Client: Which surface of the target does the binder cover?

Consultant: The target is RlpA, a probable endolytic peptidoglycan transglycosylase from a Marinimicrobia bacterium. The helical minibinder lies across a patch of exposed hydrophobic and charged side chains, a neighbouring loop and the C-terminal tail. All structures and binding outcomes here are computed, with no experiment behind them.

Client: The target sequence is: MVYKGISSYYGPKFHGKLTANGEIFDMYGVTAAHKEFPFNTVTRVTNENNGKSLIIRINDRGPYVGDRILDCSFGAAKKLGFVSEGTAPVKIEILEWGDGEYMHHD

The starting binder, our first baseline, is: MSEAEKFVKELFRELVDRYIEDKGLDSFDEKELYKALKPDIKRLKKYLKKKFKKKGKDVSDEYLDKLLKKLFKEAVKEIKEEYLSQ

A model of the two together, with the target as the first chain:
């Protein structure tokens, strides 16, 4: 299954806080937020401006504003080569739908 | 409040914070966010039901729906207060 749209990225404000599935967000890691994909969905994301691809796991929610389809960690955006632009057109290929599980160790 | 309830409220707090950061406090619509979170709320209900059952409590879906909405509203109130106090 393939999706296309604009990706942004996020980092400093939320670094060290919980992601929507209960992980500690590491802005230097390789993760992303999506409004609807089950948590732990594994994707291949391609920056259509430069052709760079990266395997990214969904562990967070959003973006909820505008037409953007994905919000990468800073680390993922750096590897995909769009930090300076702030956004990029991306292709998202679903490699495996996630289990939707929360990461709470109570 | 149980540890599972604290966890869920903390998740809601971070989701609300992200939404307000994206949208702006003046444009924040609590009902819009809750509606957007519907699939996640359904999964969180299953999570809470499992946690209650592990502790010997068999709770209704209605109870969990009310609890989730309460935790969400508390998270919204807390995060909005933090933005206003900045």
């Amino acid at each position: 299954m393939v999706y296309k749209g604009i990706s942004s990225y996020y980092g400093p404000k939320f670094h060290g806080k919980l992601t929507a599935n209960g992980e500690i967000f590491d802005m230097y890691g390789v993760t992303a937020a999506h409004k609807e994909f089950p948590f732990n969905t594994v994707t291949r994301v391609t920056n259509e401006n430069n052709g760079k691809s990266l395997i990214i796991r969904i562990n967070d929610r959003g973006p909820y504003v505008g037409d953007r389809i994905l919000d990468c960690s800073f680390g993922a955006a750096k590897k995909l080569g769009f930090v300076s632009e702030g956004t990029a057109p991306v292709k998202i290929e679903i490699l495996e739908w996630g289990d939707g599980e929360y990461m709470h160790h109570d | 409040m149980s540890e599972a309830e604290k966890f869920v409220k903390e998740l809601f707090r971070e989701l609300v914070d992200r939404y307000i950061e994206d949208k702006g406090l003046d444009s924040f619509d609590e009902k819009e966010l809750y509606k957007a979170l519907k699939p996640d709320i359904k999964r969180l209900k299953k999570y809470l039901k499992k946690k209650f059952k592990k502790k010997g409590k068999d709770v209704s879906d209605e109870y969990l729906d009310k609890l989730l909405k309460k935790l969400f509203k508390e998270a919204v109130k807390e995060i909005k207060e933090e933005y206003l106090s900045q």

Round one is D22R, where the binder's aspartate touches target V65. What happens?

Consultant: The predicted loss is large. The binder no longer settles into a reliable position, possibly because the reversed charge is unwelcome near target R68.

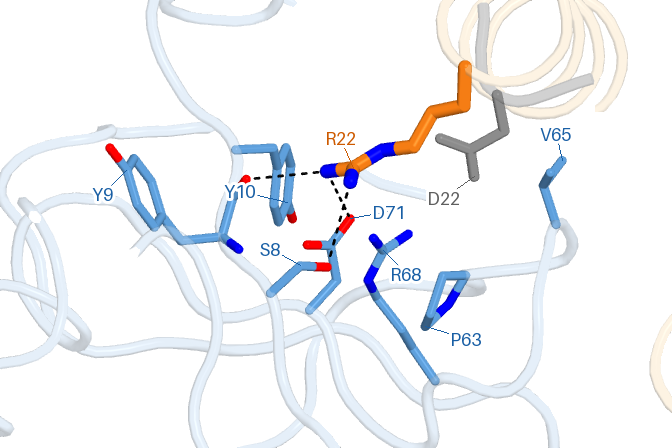
D22R near target V65 and R68, with the old side chain gray, the new one orange and target residues blue. Here and below, any dashes link polar atoms that lie close in one sampled model; a bond that most other predictions lack is treated as absent in the text.

Client: Next is Y19Q. That tyrosine, in the binder's first helix, rests against target Y64.

Consultant: It is predicted to bind more weakly. Glutamine still reaches Y64, but binder D22 loses target V65. An aromatic ring probably makes a better partner for Y64.

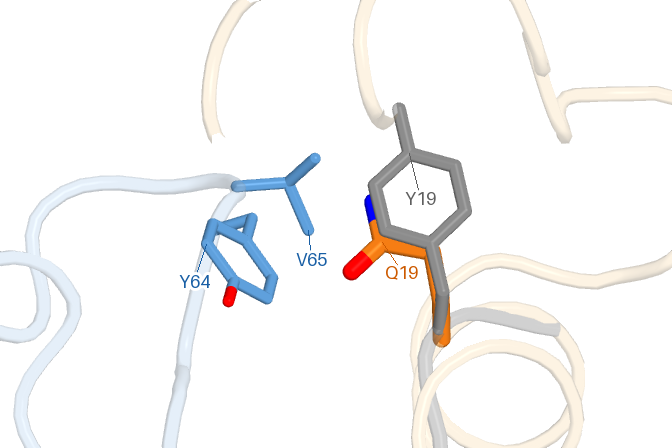
Y19Q beside target Y64 and V65.

Client: What about E14L, where the glutamate lies against target K17 and L18?

Consultant: Predicted affinity is lower. Leucine keeps only L18, and contacts shift elsewhere, with binder L11 losing that same residue. A polar side chain may suit this partly charged spot better.

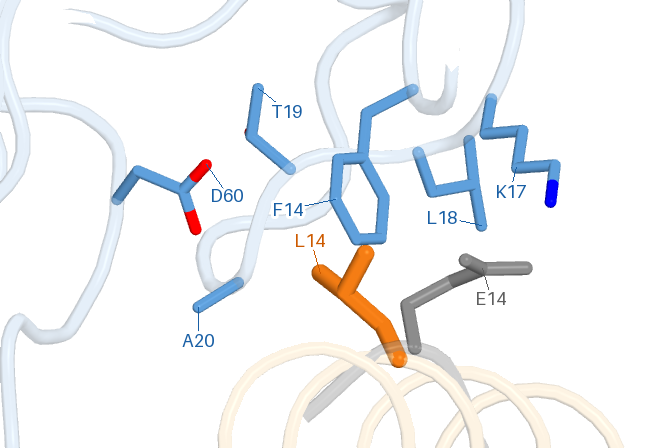
E14L near target K17 and L18.

Client: And K23A? The lysine touches target V65.

Consultant: That is predicted to be advantageous and becomes the baseline. Alanine keeps the contact and binder Y19 also reaches V65, although binder D17 loses its salt bridge to target K17. A methyl group seems sufficient beside the hydrophobic valine.

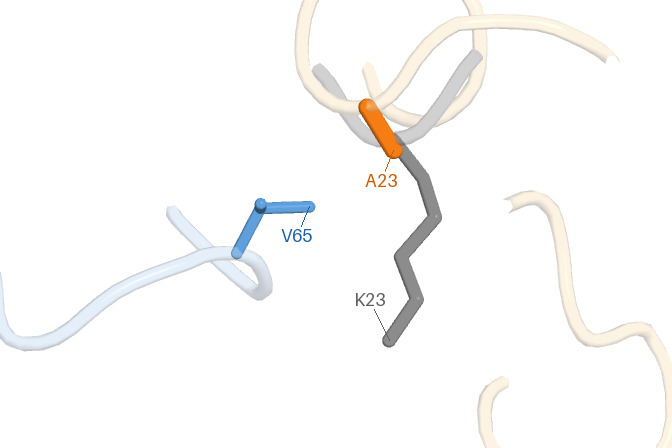
K23A beside target V65.

Client: Then comes E10R, at a glutamate touching target L18.

Consultant: It is predicted to be tolerated, with little change, so the baseline stays. Arginine also touches L18, and binder D17 regains its bridge to K17. Charge appears unimportant at position 10.

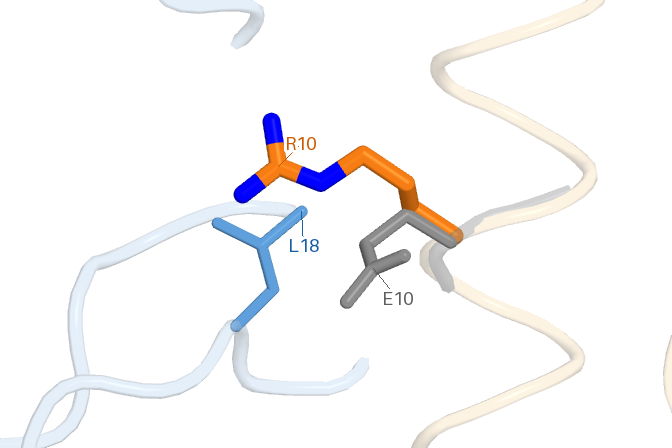
E10R beside target L18.

Client: How does A23P/L33E fare? The alanine meets target V65, and the second-helix leucine meets target Y64.

Consultant: The pair is predicted to be severely damaging. No dependable binding arrangement emerges. Proline could distort the helix, and glutamate puts charge at a hydrophobic contact, but their effects cannot be separated.

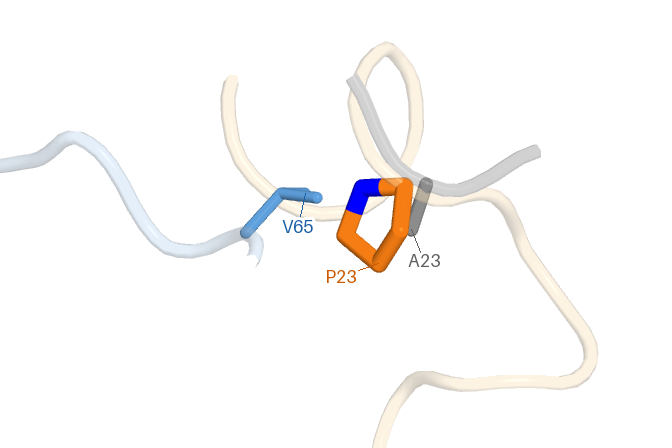
A23P beside target V65.

Client: Y47F changes a second-helix tyrosine that lies against target H104 and hydrogen bonds to it.

Consultant: This is a predicted gain, and it joins K23A in the baseline. Phenylalanine keeps the ring contact without the hydrogen bond. Perhaps that bond never repays the cost of stripping water from the hydroxyl.

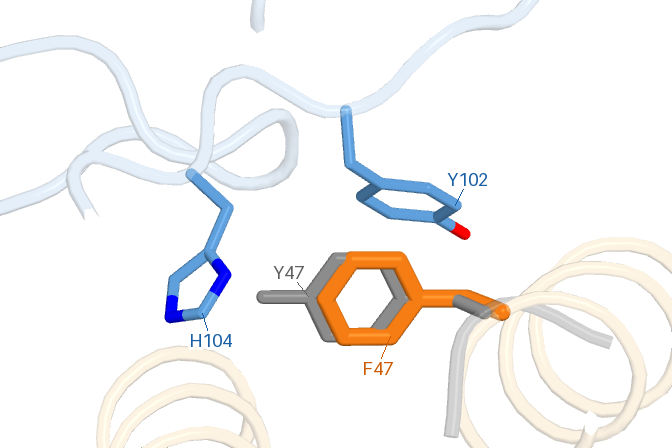
Y47F near target Y102 and H104.

Client: What of Y19F/L44I? The tyrosine now touches target Y64 and V65, and the leucine touches target Y102.

Consultant: Together they are expected to hurt badly. Both replacements keep those partners, while binder F7 loses Y102. The missing hydroxyl or isoleucine's different branching might be responsible, but neither mutation appears alone.

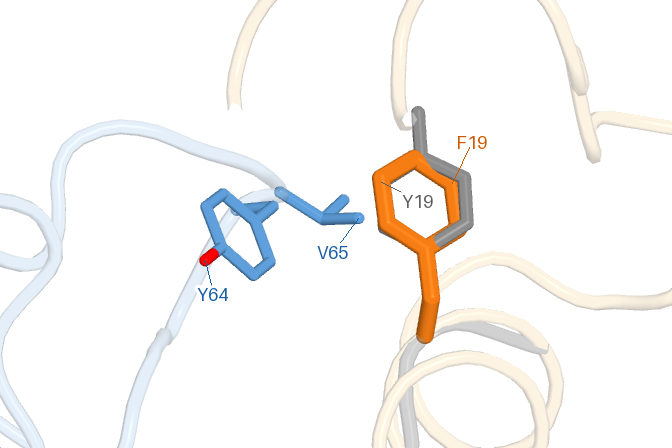
Y19F beside target Y64 and V65.

Client: Now E14W, again at the glutamate by target K17 and L18.

Consultant: Predicted affinity is much lower. Tryptophan spreads over target Y10, F14, T19, A20 and F25 as well, and hydrogen bonds to D60. Those extra contacts don't explain the result. As with leucine, losing a charged, polar group may be costly.

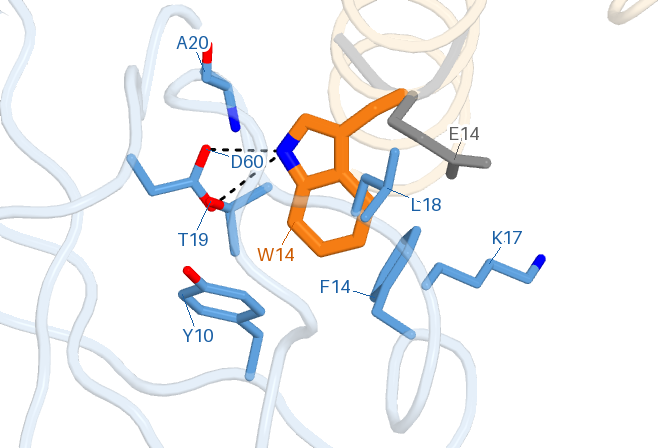
E14W among target Y10, F14, K17, L18, T19, A20 and D60.

Client: What does F7L do? This first-helix ring nestles among target L18, G22, Y102, M103 and H104.

Consultant: It is predicted to bind far more weakly. Leucine only grazes L18, and binder F47 loses H104. It seems too small to bridge the target's L18 patch and tail.

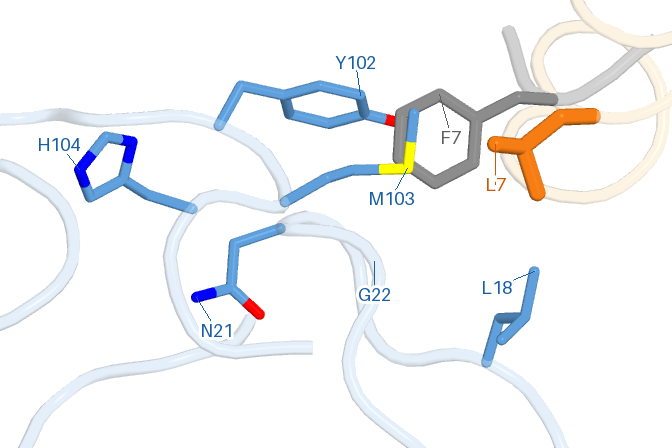
F7L among target L18, G22, Y102, M103 and H104.

Client: And F7Y, replacing the same ring in that pocket?

Consultant: Another large predicted loss. Tyrosine keeps L18, G22 and H104 and hydrogen bonds to the M103 backbone, but loses Y102, while binder L11 loses target A20. The hydroxyl may push the ring out of a pocket that fits phenylalanine closely.

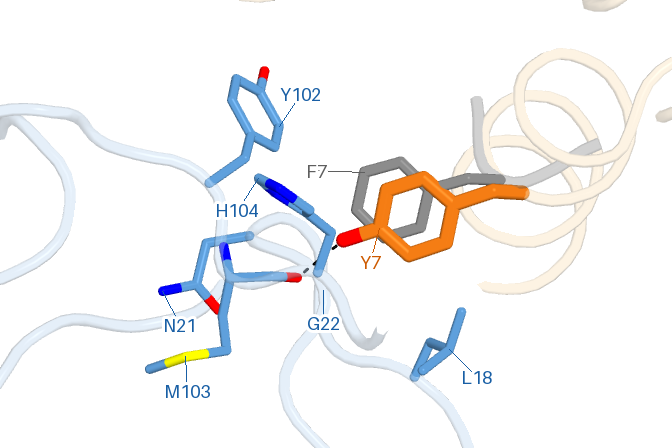
F7Y among target L18, G22, Y102, M103 and H104.

Client: Next, E10Q, at the glutamate against target L18.

Consultant: Predicted affinity is essentially unchanged, and the baseline keeps glutamate. Glutamine also touches L18, suggesting that the side chain's carbon stem matters more than its tip.

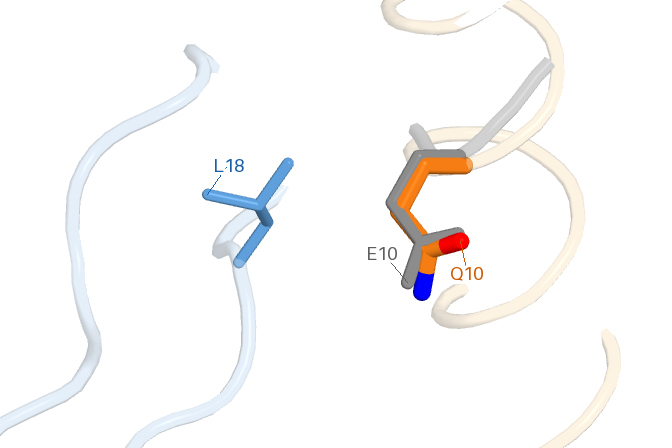
E10Q beside target L18.

Client: How about E21W? The glutamate touches target K13 and F14, forming a salt bridge with the lysine.

Consultant: It is predicted to be tolerated, without enough change to be adopted. Tryptophan touches both, but the bridge goes, as does binder Y83's hydrogen bond to K13. The larger ring surface may compensate.

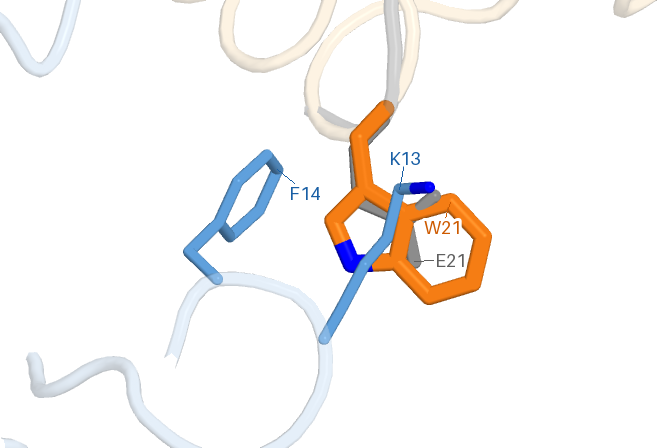
E21W beside target K13 and F14.

Client: Then L15I/P39K. The leucine contacts target A20 and R61, while the second-helix proline has no lasting target contact.

Consultant: The pair is predicted to bind more tightly, and both enter the baseline. Isoleucine keeps only A20, and lysine has no steady partner. Binder E14 trades target K17 for T19 and sits near the like-charged D60. These contacts offer no clear explanation. Removing proline may steady the helix, but neither mutation can be credited alone.

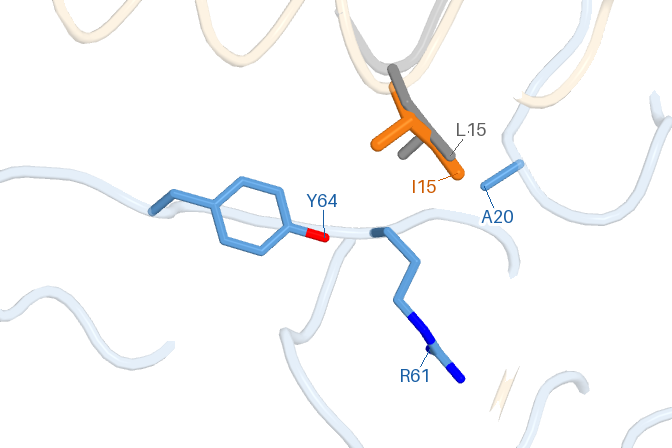
L15I near target A20, R61 and Y64.

Client: R43W changes a second-helix arginine that hydrogen bonds to the target's D99 backbone and touches G100 and Y102.

Consultant: That is expected to hurt considerably. Tryptophan retains only Y102, and binder F7 loses Y102 and M103. Arginine probably helps hold the tail where F7 can meet it.

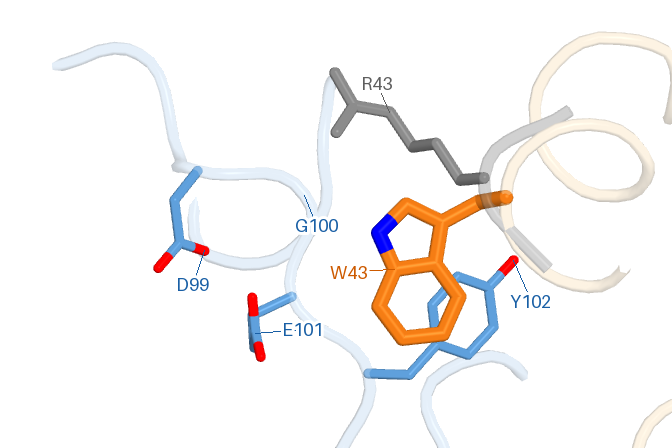
R43W near target D99, G100 and Y102.

Client: And Y19I, where the tyrosine rests against target Y64?

Consultant: It is predicted to be damaging. Isoleucine still touches Y64, but binder D22 loses V65, as it does with glutamine. Hydrophobicity alone apparently cannot replace tyrosine's shape.

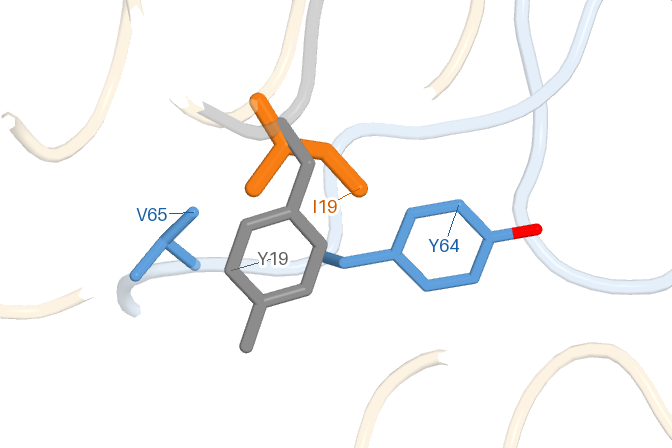
Y19I beside target Y64 and V65.

Client: Which design is best overall?

Consultant: L15I/K23A/P39K/Y47F, with a confidently modelled interface and much higher predicted affinity than the start. Its sequence is: MSEAEKFVKELFREIVDRYIEDAGLDSFDEKELYKALKKDIKRLKKFLKKKFKKKGKDVSDEYLDKLLKKLFKEAVKEIKEEYLSQ

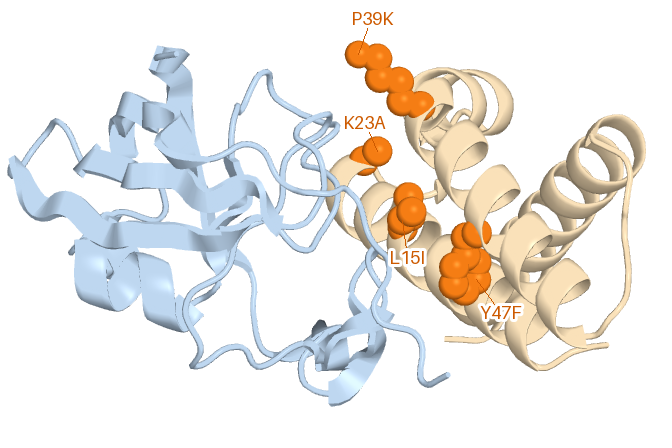
The final complex, with the target pale blue, the binder pale orange and side chains that differ from the start as orange spheres.

Client: So what does this target want from a binder?

Consultant: The predictions favor phenylalanine at binder position 7, bridging target L18 and the tail, with arginine at 43 and phenylalanine at 47 also against the tail. Along the target's Y64 and V65, they favor tyrosine at 19, aspartate at 22, which pairs with target R68 in the final model, and a small alanine at 23. Glutamate is preferred at 14, and I15 with K39 is favored as a pair. Binder L11, D17, R18 and D40 also line the interface, though no round tests them. Positions 10 and 21 accept the alternatives tried.

The predictions argue against shrinking F7 or adding a hydroxyl to it, arginine at 22, hydrophobic replacements at 14, tryptophan at 43, and the combinations A23P/L33E and Y19F/L44I. On this surface, fit seems to matter more than extra contacts or hydrogen bonds.